# Shaping a minibinder for a head-to-tail connector complex protein

A methionine stands out from a helix of the target, a head-to-tail connector complex protein. Around it lies a hydrophobic patch, formed by that helix and neighbouring strands and bordered by arginines and lysines.

Target sequence: MSTAFSKRMQGVGTRLLTKFGSTVSLIRAGSKVWDEVLGEYVWPADEVLPLKAVPVPVNAGLVNGTTIQAGDMIVKADYSVVPKMEDKVQFGGEQWSVVAIEKKMVNDDVVAYFIQVRK

Starting binder, 66 residues in three helices: ESQEERLERLIKIASELVKKHSKKDEEKLQKMVDTLKKAAKKNLEKFEGLSDDEIIDPFLAAILFQ

The two are predicted to dock like this:
Amino acid sequence: MSTAFSKRMQGVGTRLLTKFGSTVSLIRAGSKVWDEVLGEYVWPADEVLPLKAVPVPVNAGLVNGTTIQAGDMIVKADYSVVPKMEDKVQFGGEQWSVVAIEKKMVNDDVVAYFIQVRK
Amino acid sequence: ESQEERLERLIKIASELVKKHSKKDEEKLQKMVDTLKKAAKKNLEKFEGLSDDEIIDPFLAAILFQ
């Protein structure tokens, strides 16, 4: 359950991303399903989740050539869509792999996700 | 109080809310507060006519969503 302050900050985050955000999507692969007609497993289409977010470059001072590489981006994303490590993030006509997910917390509640992504 | 004094008070309120509800390093928080005070002084007119919460919320976002 969210506190009143956590809900306030979630709302502020959503309003800022709505006003200043970019066209961003999460791409989530489905699990294979058995097709009784074909007698074989098939892969469903990827799930495309609209994401209120703004991609920004990583801080150049934090680049270390291992965990944070030049060209990495941080996708500052709304709390309402929970990202997973296996997701792709699509923006600017390109797909990016999730490298790390940072939860921005107020008390015990997530108010935003900062998703480190890499091509 | 002057508009400048009002903005400094509201930034202080925002910083205290962050301390209460977040585990942000106090030294880093003070540096952010100082930066916000400078920015607010350069833009006093943009806060004219806004309620206290309409001023506090952007400061909270600037601190918490870094």
């Amino acid at each position: 359950m969210s506190t009143a302050f956590s809900k306030r900050m979630q709302g502020v985050g959503t309003r800022l991303l709505t006003k200043f955000g970019s066209t961003v999507s999460l791409i989530r692969a489905g699990s294979k399903v058995w097709d009784e007609v074909l007698g074989e497993y098939v892969w469903p289409a990827d799930e495309v989740l609209p994401l209120k977010a703004v991609p920004v470059p990583v801080n150049a001072g934090l680049v270390n050539g291992t965990t944070i590489q030049a060209g990495d981006m941080i996708v500052k994303a709304d709390y309402s869509v929970v990202p997973k490590m296996e997701d792709k993030v699509q923006f600017g006509g390109e797909q990016w792999s999730v490298v790390a997910i940072e939860k921005k917390m107020v008390n015990d509640d997530v108010v935003a996700y900062f998703i480190q992504v890499r091509k | 109080e002057s508009q400048e004094e009002r903005l400094e008070r509201l930034i202080k309120i925002a910083s205290e809310l962050v301390k209460k509800h977040s585990k942000k390093d106090e030294e880093k928080l003070q540096k952010m507060v100082d930066t916000l005070k400078k920015a607010a002084k350069k833009n006093l007119e943009k806060f004219e006519g806004l309620s206290d919460d309409e001023i506090i919320d952007p400061f909270l976002a600037a601190i918490l969503f870094q």

At the start, binder L60, L64 and F65 cover that methionine, target M9, while binder D53 and D57 pair with target arginines. Binder H21 meets target F5 and N107. Each variant is made from the running best and compared with it. All structures and outcomes here are computational predictions, untested by experiment.

## 1. E16K+S22P

E16K+S22P is predicted to be very harmful. Neither original residue has a steady target contact, and the variant cannot be placed reliably. Proline may distort the loop after helix 1, or the charge reversal may matter, but the two effects cannot be separated.

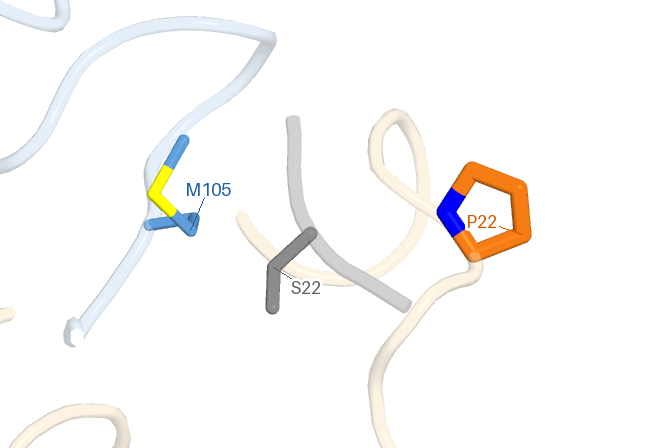
S22P overlaid on the earlier pose near target M105, with the old side chain gray, the new one orange and the target blue. In every panel, a dashed line is a polar contact in that particular model; some don't hold up in repeat predictions, and the text doesn't count them.

## 2. P58I+L60K

With P58I+L60K, predicted affinity decreases sharply. Binder P58 has no consistent contact, whereas L60 rests on target F5 and M9. No dependable binding mode emerges, plausibly because lysine brings a charge onto this hydrophobic surface.

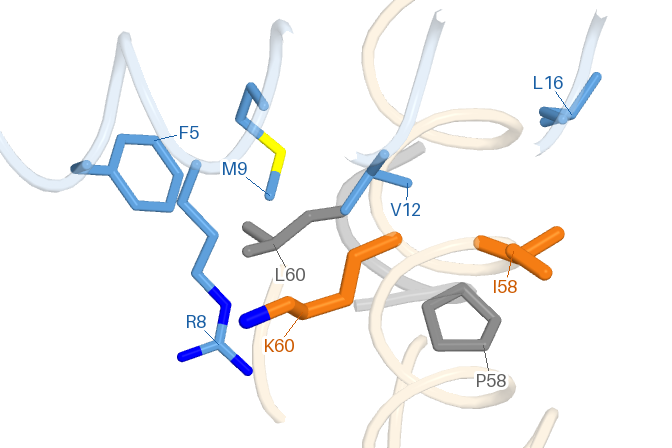
P58I+L60K beside target F5, R8, M9, V12 and L16.

## 3. S22T+F65M

S22T+F65M scores above the start and becomes the running best. Binder M65 keeps the phenylalanine's contacts with target M9, G13 and V111 but leaves A112, while T22 begins to graze target F5, V106 and N107. Binder L17 loosens from target F5, and binder H21 loses its original hydrogen-bond pattern with N107. A flexible methionine may fit the patch better, although either edit could supply the gain.

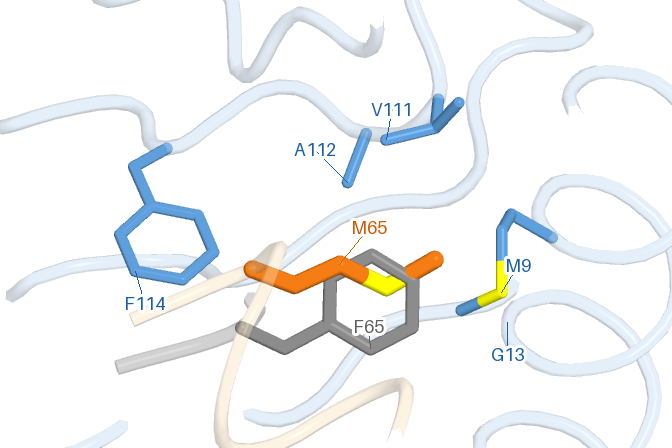
F65M among target M9, G13, V111, A112 and F114.

## 4. Q66F

Q66F brings a large predicted loss. The binder's last residue trades a backbone hydrogen bond to target K104 for packing against target K76. The ring seems to draw the terminus away from a useful anchor.

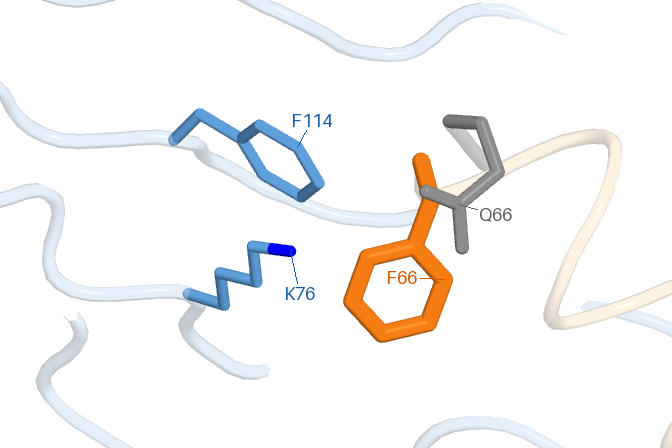
Q66F with target K76 and F114.

## 5. A61M+L64F

A61M+L64F scores below the running best. Binder M61 presses on target M9, V12 and L16, which alanine only brushes. Binder F64 keeps target M9 and V106 but exchanges F5 for K104, M105 and V111. Meanwhile binder M65 shifts from target M9, G13 and V111 to A112 and F114, suggesting that the added bulk displaces a well-seated neighbour.

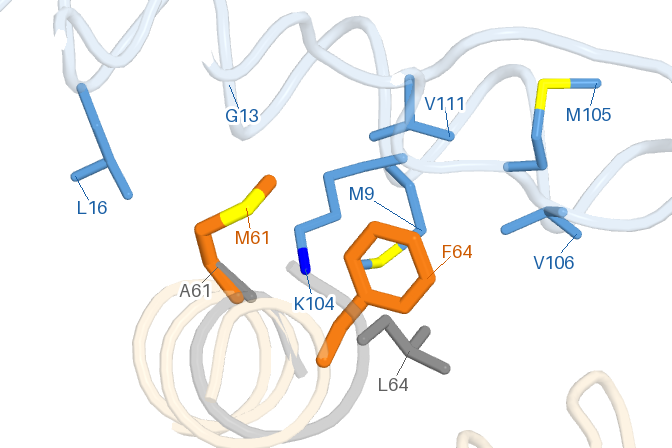
A61M+L64F with target M9, L16, K104, M105, V106 and V111.

## 6. H21L+D57E

Predicted affinity decreases steeply for H21L+D57E, and no reliable complex is obtained. In the running best, H21 lies against target F5 and makes a backbone hydrogen bond to N107, while binder D57 forms salt bridges with target R8 and R15 and touches V12. Lost polarity at 21 or a longer acid at 57 could upset these arrangements.

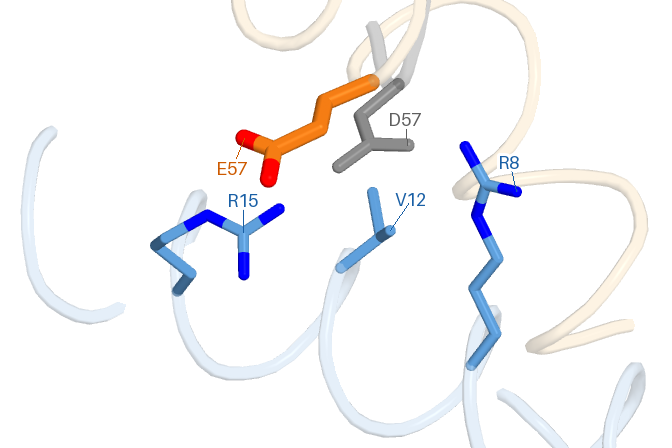
D57E overlaid on the earlier pose, with target R8, V12 and R15.

## 7. H21N+K24M

H21N+K24M is predicted to be helpful, and both edits are carried forward. Binder N21 preserves the packing on target F5 and the backbone hydrogen bond to N107, so a compact amide can evidently fill histidine's role. Binder position 24 has no lasting target contact before or after. The contacts do not explain the gain.

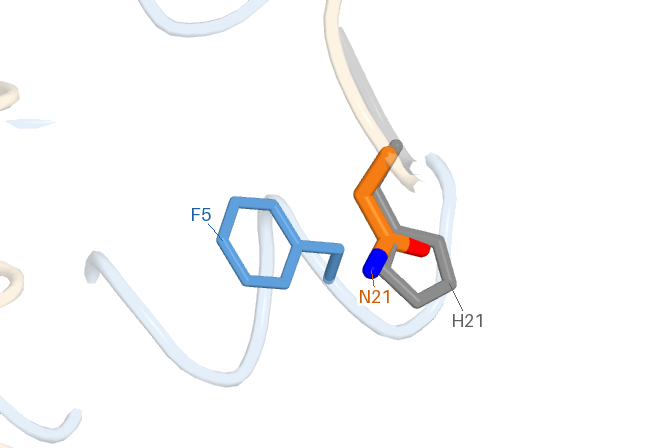
H21N next to target F5.

## 8. L60Y+A61L

L60Y+A61L scores far below the running best. Beforehand, binder L60 covers target F5 and M9, and A61 sits lightly by target M9, V12 and L16. Enlarging both may crowd the target helix, though the variant's placement is too uncertain to tell.

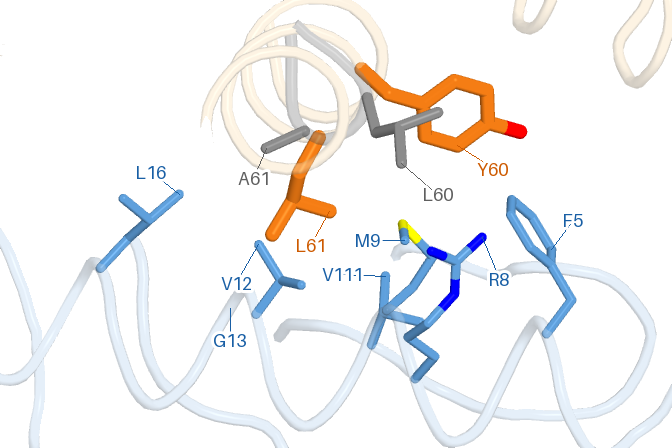
L60Y+A61L facing target F5, R8, M9, V12 and L16.

## 9. D53N+L60Y

D53N+L60Y gives a large predicted loss, with no trustworthy pose. Binder D53 only skims target R8 at this stage, although neutralising it could weaken their attraction. Tyrosine at 60 is shared with the previous variant, which makes its bulky, polar-tipped ring the likelier cause.

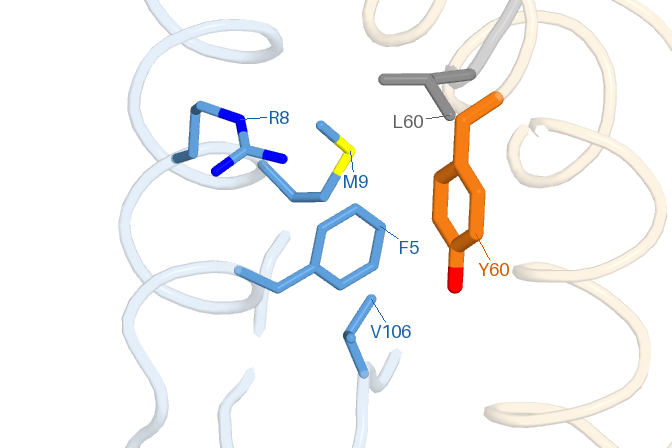
L60Y with target F5, R8, M9 and V106.

## 10. N21L+M65D

N21L+M65D is predicted to be severely harmful, leaving the binding mode unresolved. Aspartate would put a charge where binder M65 meets target M9, G13 and V111, and stripping water from a carboxylate is costly. Leucine at binder position 21, also present in variant 6, may contribute.

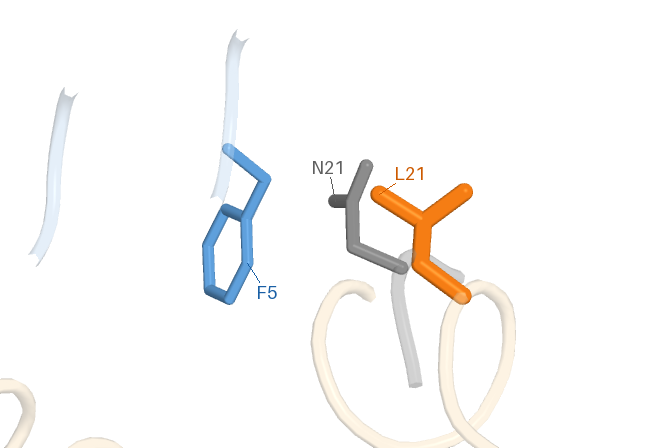
N21L overlaid on the earlier pose beside target F5.

## 11. K23Y+L60K

For K23Y+L60K, predicted affinity decreases greatly. Binder K23 makes only glancing contact with target N107, while binder L60 sits on the hydrophobic patch. As in variant 2, no convincing complex forms, which points toward the shared lysine without isolating it.

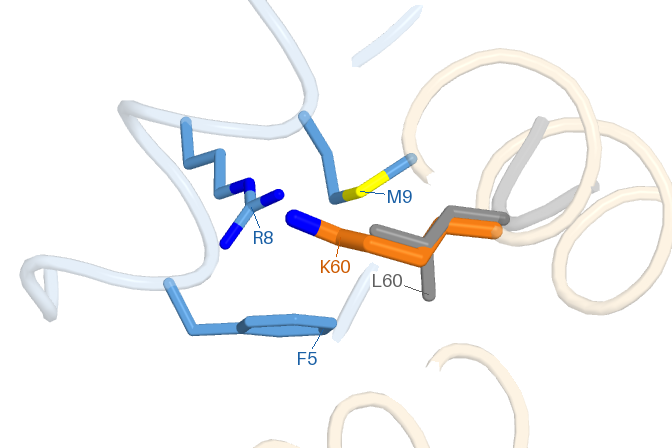
L60K overlaid on the earlier pose, with target F5, R8 and M9.

## 12. L17I

L17I is predicted to be harmless, scoring about level with the running best, and is not kept. Binder I17 settles against target F5, which leucine merely grazes, but binder L60 loses its own F5 contact. The changes may cancel.

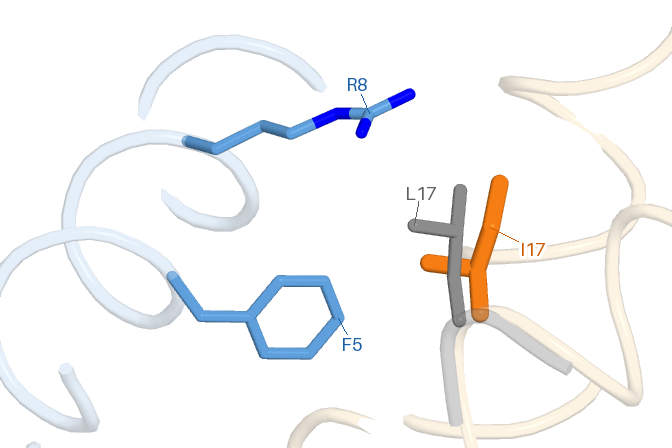
Binder edit L17I near target F5 and R8.

## 13. P58I

P58I yields a predicted gain and joins the running best. The isoleucine only brushes target L16 and F20, little more than proline's light touch on L16. Its neighbours change more: binder E54 gains packing and a salt bridge with target K19, and binder D57 reaches target L16. In exchange, D57 releases target R8 and binder L60 leaves target F5. Removing proline may let helix 3 settle differently. The result also strengthens the case against L60K in variant 2.

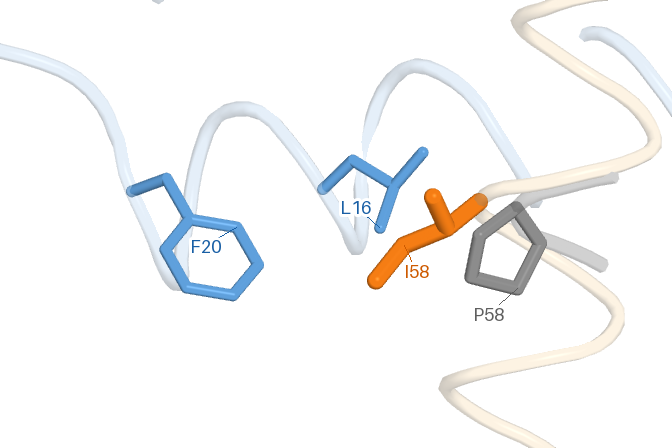
P58I with target L16 and F20.

## 14. Q66F

On the updated running best, Q66F is predicted to be harmful. The ring now lies against target G13, L17, K76 and F114, but the hydrogen bond to target K104 again disappears. Binder D57 regains target R8 but loses L16, and binder E54 parts from target K19. The new packing apparently fails to repay these losses.

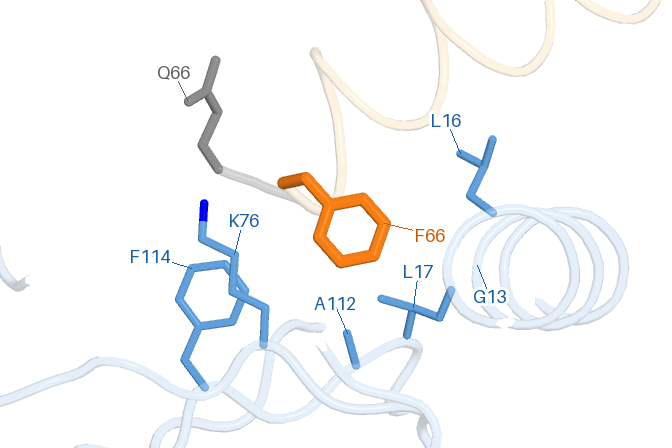
Q66F among target G13, L17, K76 and F114.

## 15. L36M+M65F

L36M+M65F scores below the running best. Binder position 36, in helix 2, has no steady target contact with either residue, and F65 meets target M9, G13 and V111 just as M65 does. The contacts offer no explanation. A preference for methionine at 65 would agree with variant 3, but neither comparison isolates it.

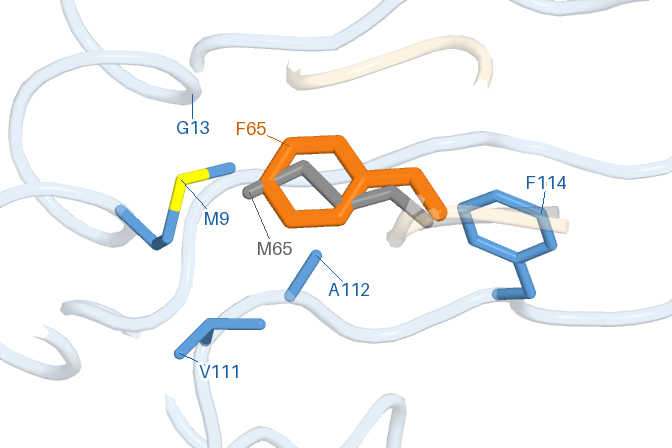
M65F with target M9, G13, V111, A112 and F114.

## 16. L60K+L64V

A large predicted loss follows L60K+L64V. Binder K60 still contacts target M9, but the shorter V64 retains only target V106, giving up F5 and M9. Binder M65 also leaves M9, and packing on target L16 and K19 is lost. A nearby charge and thinner hydrophobic cover probably both contribute.

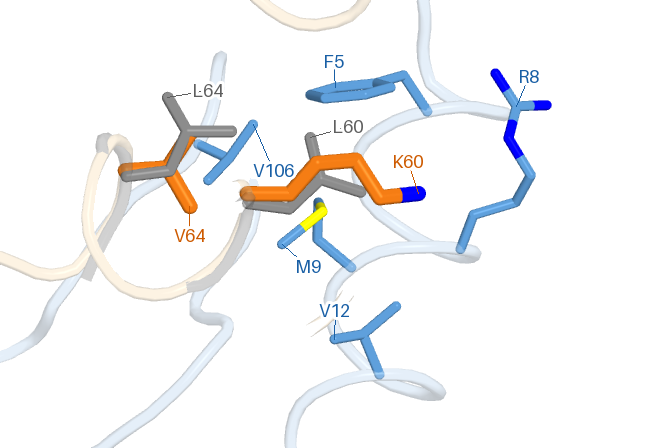
L60K+L64V beside target F5, R8, M9, V12 and V106.

## 17. A61V

Predicted affinity decreases with A61V. Binder V61 and I58 now both bear on target L16, but binder M65 loses target G13. Valine may wedge the helices apart, and its branched side chain suits a helix less well than alanine's methyl group.

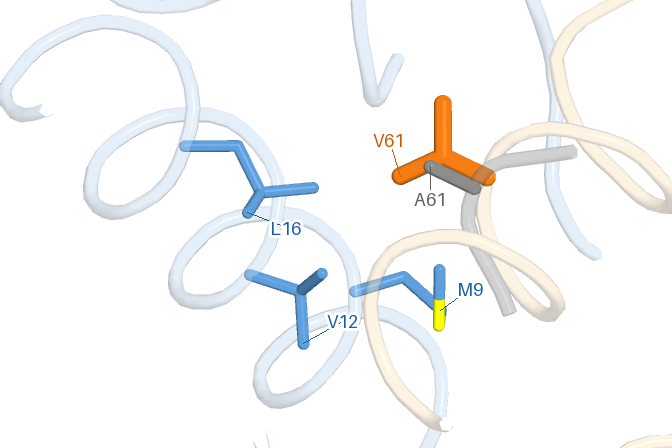
A61V facing target M9, V12 and L16.

## 18. I58R+A61L

I58R+A61L is predicted to be harmful. Light contacts become firm ones, with binder R58 on target L16 and binder L61 on target M9, V12 and G13. Contacts with target F5, R8 and K104 are also gained, yet binder E54 loses target K19 and binder D57 loses target L16. Extra bulk at 61 may again shift its neighbours, and arginine may be unwelcome near the target's positive charges.

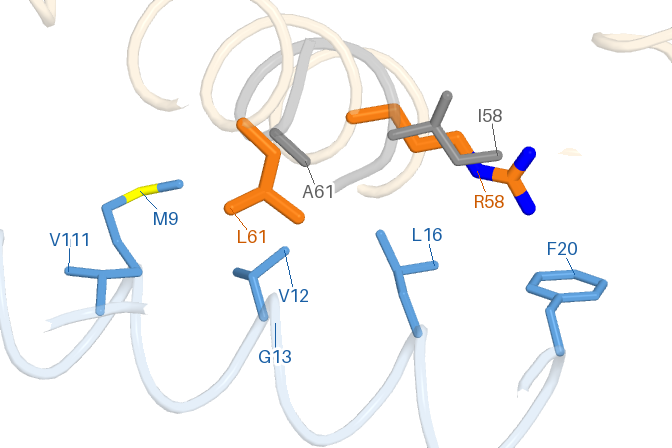
I58R+A61L with target M9, V12, G13, L16 and F20.

## What this target wants from a binder

The overall best is variant 13, which carries H21N+S22T+K24M+P58I+F65M. It scores far above the start, and its interface is predicted with confidence.

Final sequence: ESQEERLERLIKIASELVKKNTKMDEEKLQKMVDTLKKAAKKNLEKFEGLSDDEIIDIFLAAILMQ

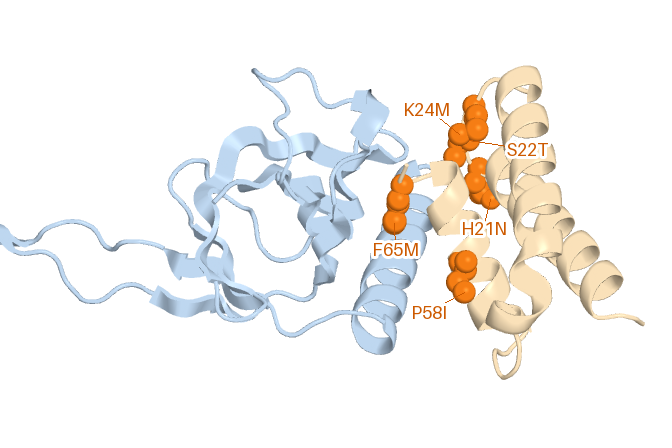
The final complex, with the target pale blue, the binder pale orange and side chains that differ from the start as orange spheres.

The predictions favor medium-sized hydrophobic side chains around target M9. Binder L60, L64 and M65 all contact it, with L64 extending to target F5 and V106, and M65 to target G13 and V111. On the same binder helix, they favor a small alanine at 61 and isoleucine over proline at 58.

At the rim, they favor polar residues. Binder E54 and D57 pair with target K19 and R15, respectively. Binder N21 and T22 rest on target F5, while backbone hydrogen bonds tie N21 to target N107 and binder Q66 to target K104.

The predictions argue against valine at binder position 61 and phenylalanine at 66. Less directly, through paired edits, they disfavor lysine or tyrosine at 60, aspartate at 65, leucine at 21, larger residues at 61, and valine or phenylalanine at 64. A side chain that gains contacts can still lower predicted affinity, so each edit is best judged together with what its neighbours lose.